Side-chain edits in a minibinder against histidinol phosphate phosphatase

The target was histidinol phosphate phosphatase from Bradyrhizobium, possibly a single domain of it.

Target sequence: MSTDQLWALHEQVAAELTQRIVSEKATLEDRLRKLRSSDEAAKPDRSRRPYPKVLPKYRNPKNPGETWSGRGKRPLWLTKRLGAGSKLDDFLIDRPGRKRR

Starting binder sequence: SSEEEREAARMLRELSDDFASRLQKVLAKNKEGKLDAIDRAFETFAKKLRELGEEIRASGDMTAEEMFAALREIDDELFAELEKLIQ

The two are predicted to dock like this:
């Protein structure tokens, strides 16, 4: 098996595992939100609650209004760019000083 | 060889199915949250997957067997962390 073939199989599996994580995280988050909503029926307002914000993580450089939080279903603009050979990291909005490269 | 490629695809499908089963089971136990810690575990997992992909291309001589061993190790590390977090 060539290096290119092996890499392609790895990328396919990595994408499948990542997609499963995204899906199961969304299910977990939704379940916990429903539990809190049921529990919080007697609790104060939710609009003042600090919560982990689902902030946009990725942005389309051609159309800055097109963003994606990194959660849930991947938008079409991003799927098209990845299919054209771009990498997901190329669209990251927030870039703290990472040294892993 | 076509037989080698078919065997590799079968092993990857088996690994993916095992991952999905393990993930569903461990996350089903989480009734309280810990979303930030779980997110960090997933981010570490994603980073290790990306690093393995980079290593495959950089080394040029990794075998399918070596890749599968590395994938299993990365998976096991994730689930060890998740099991610890969600107990």
């Amino acid at each position: 098996m060539s290096t290119d073939q092996l890499w392609a199989l790895h990328e396919q599996v990595a994408a499948e595992l990542t997609q499963r994580i995204v899906s199961e995280k969304a299910t977990l988050e939704d379940r916990l939100r429903k539990l809190r909503s049921s529990d919080e029926a007697a609790k104060p307002d939710r609009s003042r609650r600090p919560y982990p914000k689902v902030l946009p993580k990725y942005r389309n450089p051609k159309n800055p209004g097109e963003t994606w939080s990194g959660r849930g279903k991947r938008p079409l603009w991003l799927t098209k760019r990845l299919g054209a050979g771009s990498k997901l990291d190329d669209f990251l909005i927030d870039r703290p000083g990472r040294k892993r490269r | 060889s076509s037989e080698e490629e078919r065997e590799a695809a079968r092993m990857l499908r088996e690994l993916s199915d095992d991952f999905a089963s393990r993930l569903q089971k461990v996350l089903a136990k989480n009734k309280e949250g810990k979303l930030d810690a779980i997110d960090r575990a997933f981010e570490t997992f994603a980073k290790k997957l990306r690093e393995l992909g980079e290593e495959i291309r950089a080394s040029g001589d990794m075998t399918a067997e070596e890749m599968f061993a590395a994938l299993r190790e990365i998976d096991d590390e994730l689930f060890a962390e998740l099991e610890k977090l969600i107990q």

All structures, and the binding outcomes drawn from them, were computed rather than measured.

1. S16I/Q24K, in the binder's first helix, was predicted to stabilize the complex relative to the starting design. Ser16 had only grazed target Glu16 and Leu17, whereas Ile16 packed against both, and Lys24 lay closer to target Glu24 than Gln24 had. Added nonpolar surface and complementary charge may each have helped, and both edits were carried forward.

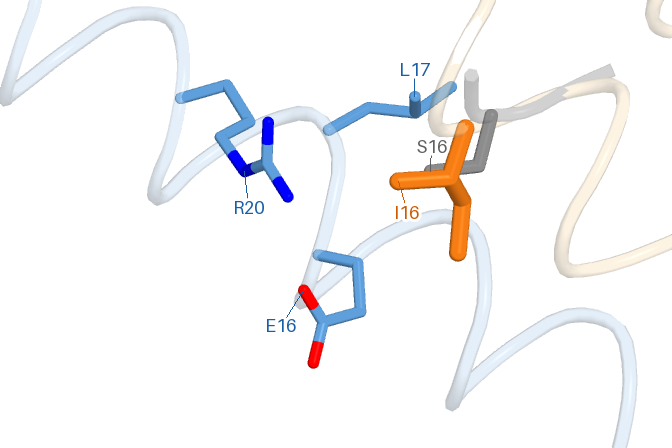
S16I, with the old side chain in gray, the new one in orange and target Glu16, Leu17 and Arg20 in blue. Dashes in these pictures mark polar contacts in a single prediction; only those that persist from model to model count as bonds in the text.

2. F19W, also in the first helix, gave a predicted loss against the best design so far. Tryptophan met the same target residues as phenylalanine (Leu17, Arg20 and Ile21), and binder Ala8 gained contact with target Met1. These contacts did not explain the loss, although the larger ring may have fitted less well. Phe19 was retained.

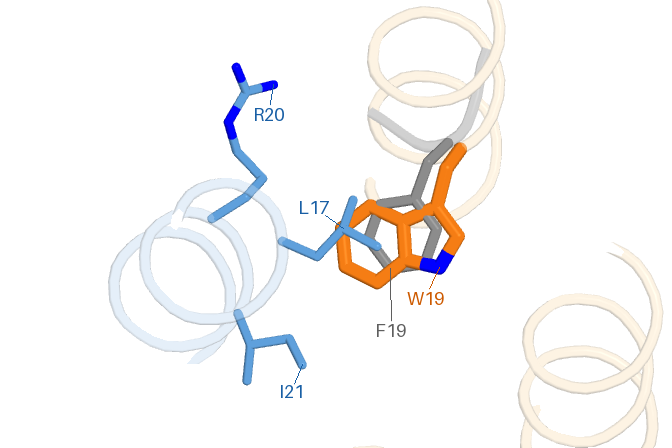
F19W beside target Leu17, Arg20 and Ile21.

3. G33E, in the loop after the first helix, left predicted binding about the same and was not kept. Gly33 had brushed target Leu32, while Glu33 found no lasting partner. Binder Glu32 picked up that leucine, perhaps offsetting the contacts that binder Asn30 and Leu35 lost with target Leu28 and Glu29, respectively.

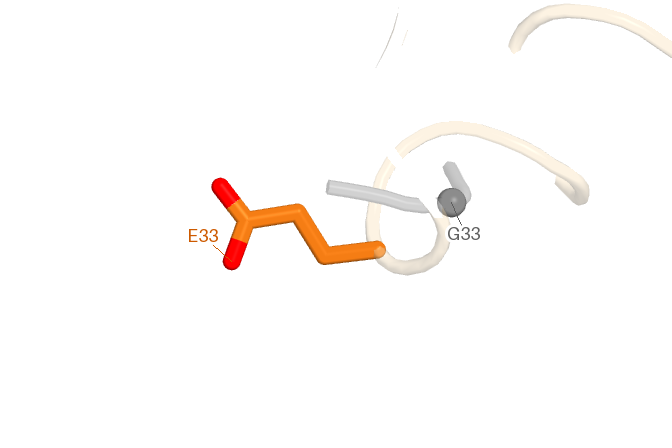
G33E, with the old binder overlaid on the new pose and no target residue near enough to draw.

4. F19V/L23I made the design far less likely to bind, by the model, and was discarded. Ile23 preserved the leucine's contacts with target Ile21 and Glu24, but Val19 reached only target Leu17, giving up Arg20 and Ile21. Removal of the aromatic ring seemed the likelier cause, though neither first-helix edit was tested alone.

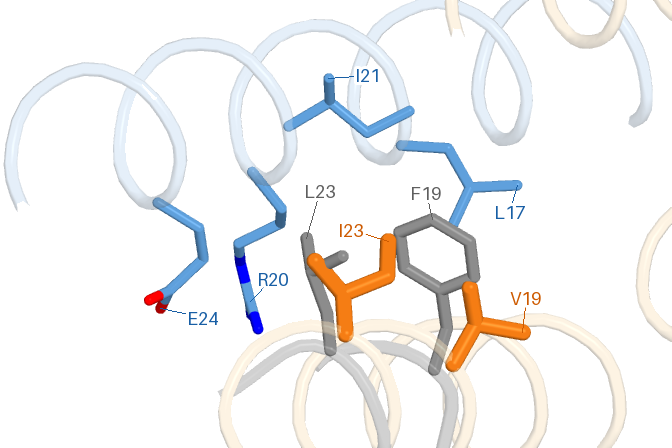
F19V/L23I with target Leu17, Arg20, Ile21 and Glu24.

5. L12R, in the first helix, was predicted to boost binding. Arginine kept the leucine's packing against target Leu9 and Val13 and added a hydrogen bond to Gln12 and a salt bridge to Glu16. Reaching these polar neighbors apparently outweighed a lost hydrogen bond between binder Glu5 and target Gln5. This became the best design so far.

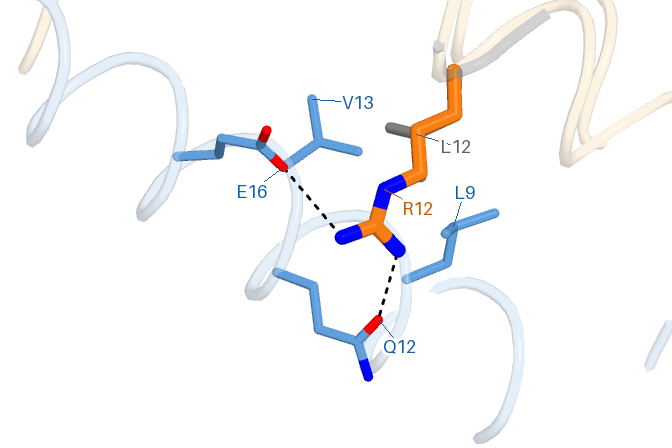
L12R with target Leu9, Gln12, Val13 and Glu16, the old binder overlaid on the new pose.

6. I38M, in the second helix, was about equal by the score. Ile38 had made only glancing contact with target Leu28, and methionine made none consistently, suggesting that the position contributed little. Isoleucine stayed.

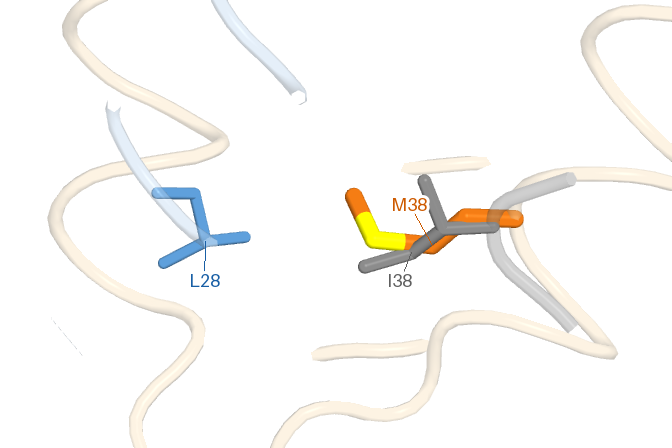
I38M near target Leu28.

7. K24H/G33M brought neither a predicted gain nor a loss. His24 formed a hydrogen bond to target Glu24 in place of the lysine's packing and salt bridge. In the loop, Met33 settled against target Leu28 and Leu32, while binder Asn30 lost its contact with the former. These exchanges may have canceled out, and neither edit was kept.

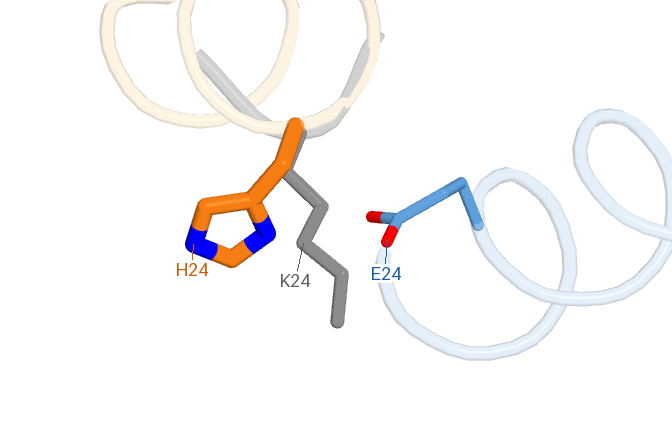
K24H beside target Glu24.

8. L23R/M62Q was predicted to destabilize the complex severely and was dropped. Binder Leu23 had rested against target Arg20, Ile21 and Glu24, and Met62, in the binder's second loop, against target Leu6. The variant could not be placed reliably, so its contacts were unknown. Both edits put polar groups where nonpolar side chains had packed, which plausibly weakened two separate parts of the interface.

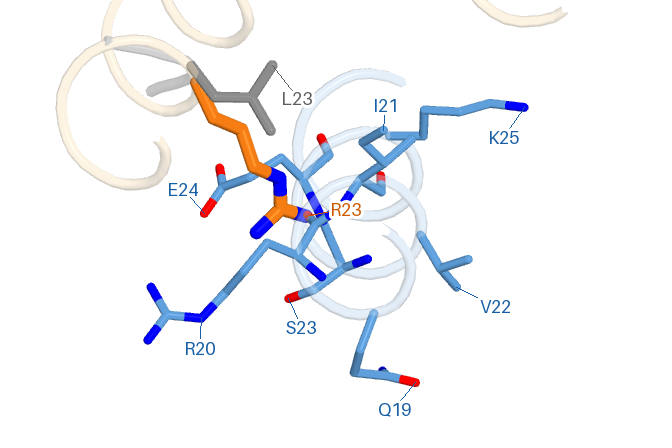
L23R overlaid on the earlier design's pose, with target residues including Arg20, Ile21 and Glu24.

9. With T63D, predicted binding was essentially unchanged. Threonine and aspartate at this loop position both merely skirted target Leu6, so the new charge probably had little to act on. The edit was not adopted.

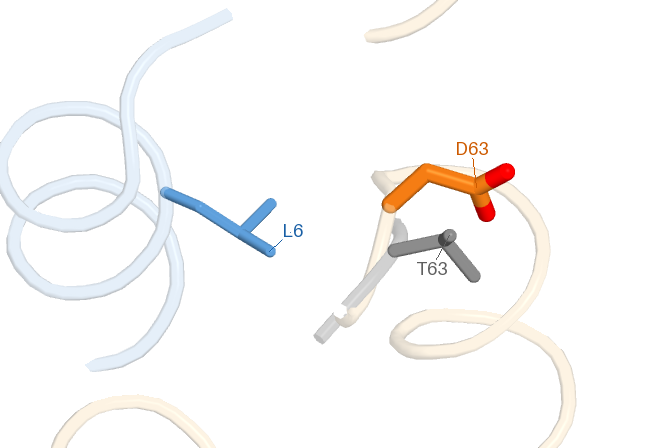
T63D near target Leu6.

10. L23Q/F45A was far inferior by the score and was set aside. It removed the leucine that had met target Arg20, Ile21 and Glu24, along with the second-helix ring that had covered target Leu17 and Ile21. No dependable binding arrangement emerged. Loss of nonpolar cover around target Ile21 was a reasonable explanation, but the share of each edit was unresolved.

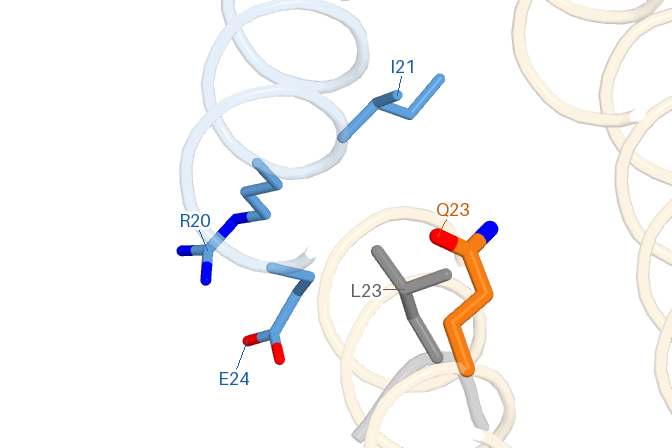
L23Q with target Arg20, Ile21 and Glu24.

11. I56R/L71F, in the second and third helices, produced a large predicted loss. Ile56 had packed against target Leu6, Trp7 and His10, whereas Arg56 held only His10, with an added hydrogen bond. Phe71 reached target His10, Val13, Ala14 and Leu17, a surface that Leu71 had hardly touched. Among other changes, binder Leu49 lost its backbone hydrogen bond to target His10, and binder Met62 left target Leu6. Either the charge or the added bulk may have disturbed this region, and neither edit was retained.

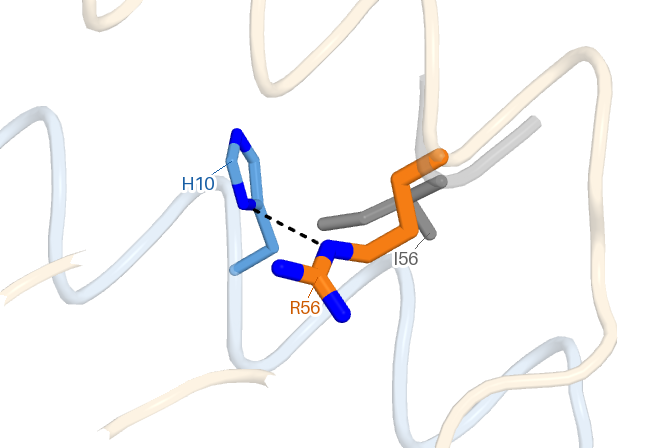
I56R with target His10, the old binder overlaid on the new pose.

12. R12W/G33E left the design about as likely to bind, by the model, and was not carried forward. Trp12 packed against target Leu9, Gln12 and Val13 and hydrogen-bonded to Glu16, suggesting that reaching these residues mattered more than the arginine's charge. Glu33 again had no stable partner. Nearby, binder Glu32 engaged target Leu32 and Arg36, while binder Asn30 released target Leu28 and Arg31.

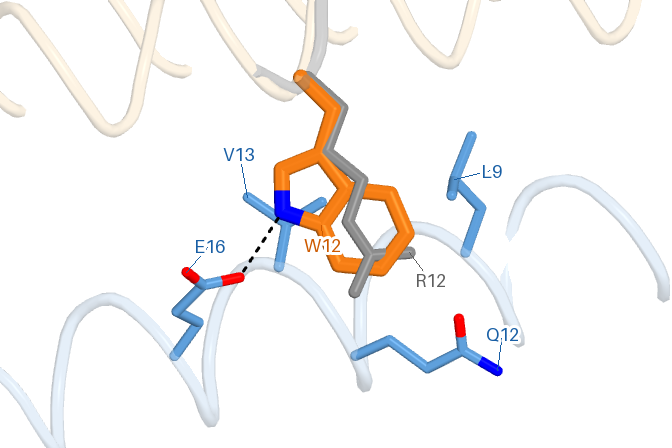
R12W with target Leu9, Gln12, Val13 and Glu16.

13. N30M/R57Y was superior by the score and became the best design so far. In the first loop, Met30 reproduced the asparagine's packing against target Leu28 and its backbone hydrogen bond to Arg31. In the second helix, Tyr57 kept the arginine's contact with target Trp7, exchanged the salt bridge to Asp4 for a hydrogen bond, and added packing against Thr3 and Asp4. This broader coverage could explain the gain, although a contribution from the more hydrophobic Met30 could not be excluded.

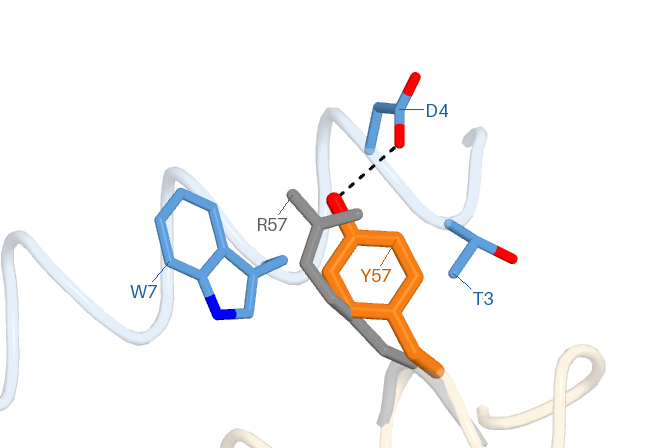
R57Y with target Thr3, Asp4 and Trp7, the old binder overlaid on the new pose.

14. I16R/Y57A was predicted to diminish binding sharply and was rejected. Ile16 had lain against target Glu16, and Tyr57 across target Thr3, Asp4 and Trp7, but the variant's placement was too uncertain to assign contacts. Alanine was presumably too small to replace the ring, and arginine may have been repelled by nearby target Arg20.

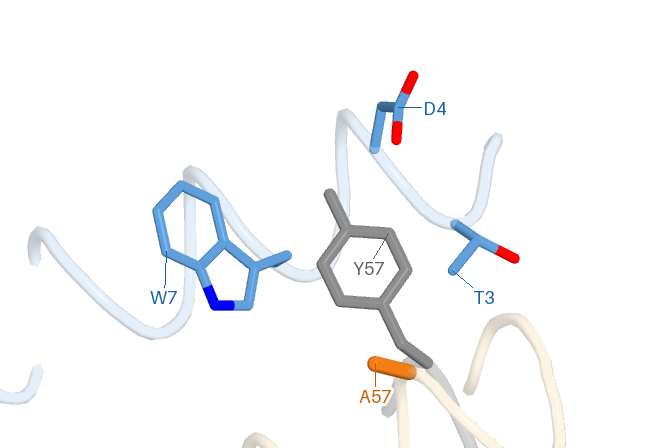
Y57A overlaid on the earlier design's pose, with target Thr3, Asp4 and Trp7.

15. I56W was predicted to destabilize the complex. Like isoleucine, tryptophan contacted target Leu6, Trp7 and His10. However, binder Gly60 lost its backbone hydrogen bond to target Thr3, and binder Met62 and Met67 both parted from target Leu6. The bulky ring probably displaced its neighbors, and Ile56 was retained.

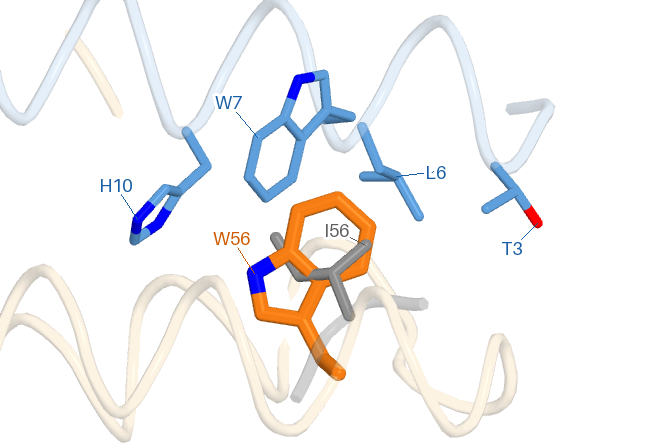
I56W among target Thr3, Leu6, Trp7 and His10.

16. E4M/L52Q made no appreciable difference to predicted binding and was not kept. Early in the first helix, Met4 packed against target Met1, whose backbone had hydrogen-bonded to the glutamate. In the second helix, Gln52 largely lost the leucine's contact with target His10, but binder Leu71 now met that histidine, possibly compensating. Binder Ala20 also lost contact with target Arg20.

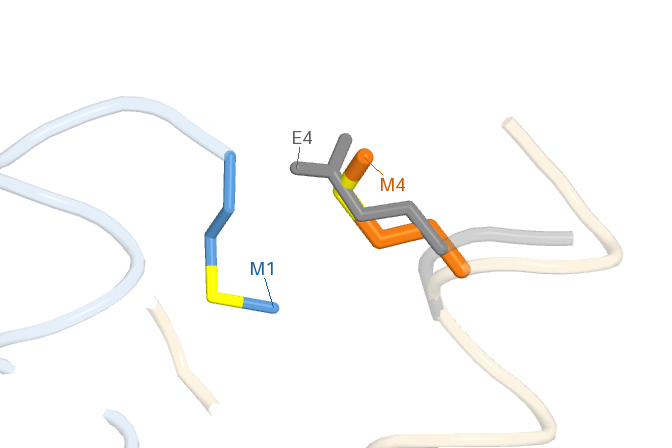
E4M beside target Met1.

17. L15P/Y57F made binding much less likely, by the model, and was discarded. Leu15 had only skimmed target Val13 and Leu17, and proline made no consistent contact. Phe57 kept target Thr3 and Trp7 but, lacking the hydroxyl, no longer engaged Asp4. The binder also shifted, separating its Glu4 from target Met1 and its Leu23 from target Arg20. Proline may have distorted the first helix, though that effect could not be separated from the loss of the tyrosine.

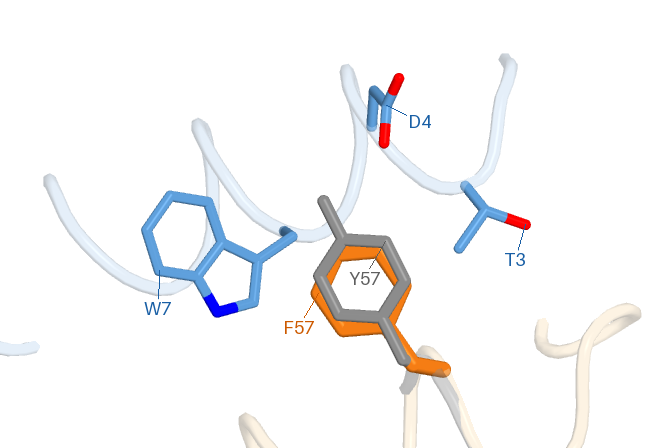
Y57F with target Thr3, Asp4 and Trp7.

18. L27F/G53Q was roughly level by the score with the best design so far and was not adopted. In the first helix, Phe27 extended the leucine's packing from target Glu24 to Lys25 and Leu28. In the second, Gln53 packed against target Trp7 and His10, which glycine had scarcely reached, and hydrogen-bonded to the Trp7 backbone. These additions may have been offset when binder Ala20 and Leu23 left target Arg20 and binder Ala28 lost its backbone hydrogen bond to target Arg31.

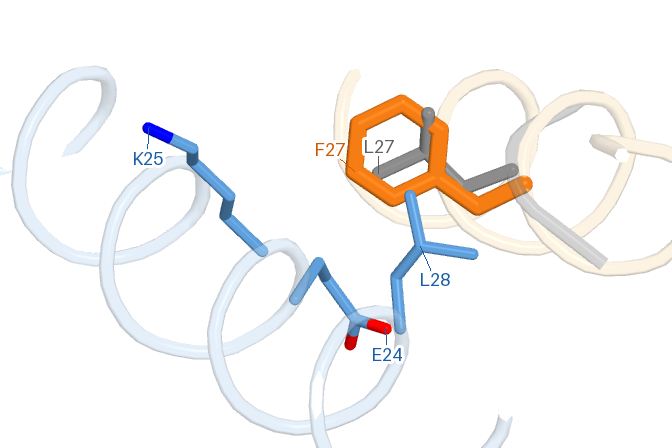
L27F with target Glu24, Lys25 and Leu28.

The best design overall was design 13, which carried L12R/S16I/Q24K/N30M/R57Y. It was far superior to the starting design by the score, and its interface was predicted with confidence.

Final binder sequence: SSEEEREAARMRRELIDDFASRLKKVLAKMKEGKLDAIDRAFETFAKKLRELGEEIYASGDMTAEEMFAALREIDDELFAELEKLIQ

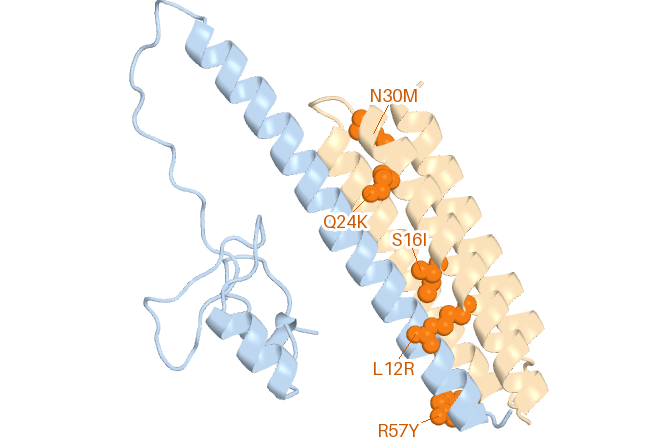
The whole final complex, with the target in pale blue, the binder in pale orange and side chains that differ from the start as orange spheres.

Taken together, the predictions favored a binder that covered the nonpolar stripe along the target's helical surface, from Leu6 to Leu32, with side chains of matching size. Around target Leu17 and Ile21, this meant phenylalanine at binder position 19 and, on the evidence of paired edits, leucine at 23 and phenylalanine at 45. Around target Leu6, Trp7 and His10, it meant a compact hydrophobic residue, binder Ile56, supported by Met62 and Met67.

Along the polar margins, the predictions favored side chains that could both pack and form a polar bond. Arginine or tryptophan at binder position 12 reached target Gln12 and Glu16, binder Lys24 paired with target Glu24, and binder Tyr57 spanned target Thr3, Asp4 and Trp7. The last two were introduced together with Ile16 and Met30, respectively, so their individual worth remained uncertain. Binder positions 33, 38 and 63 were indifferent to the edits tried. The predictions argued against tryptophan at 19 or 56 and, less directly, against small or polar residues at the central hydrophobic positions and proline within the first helix.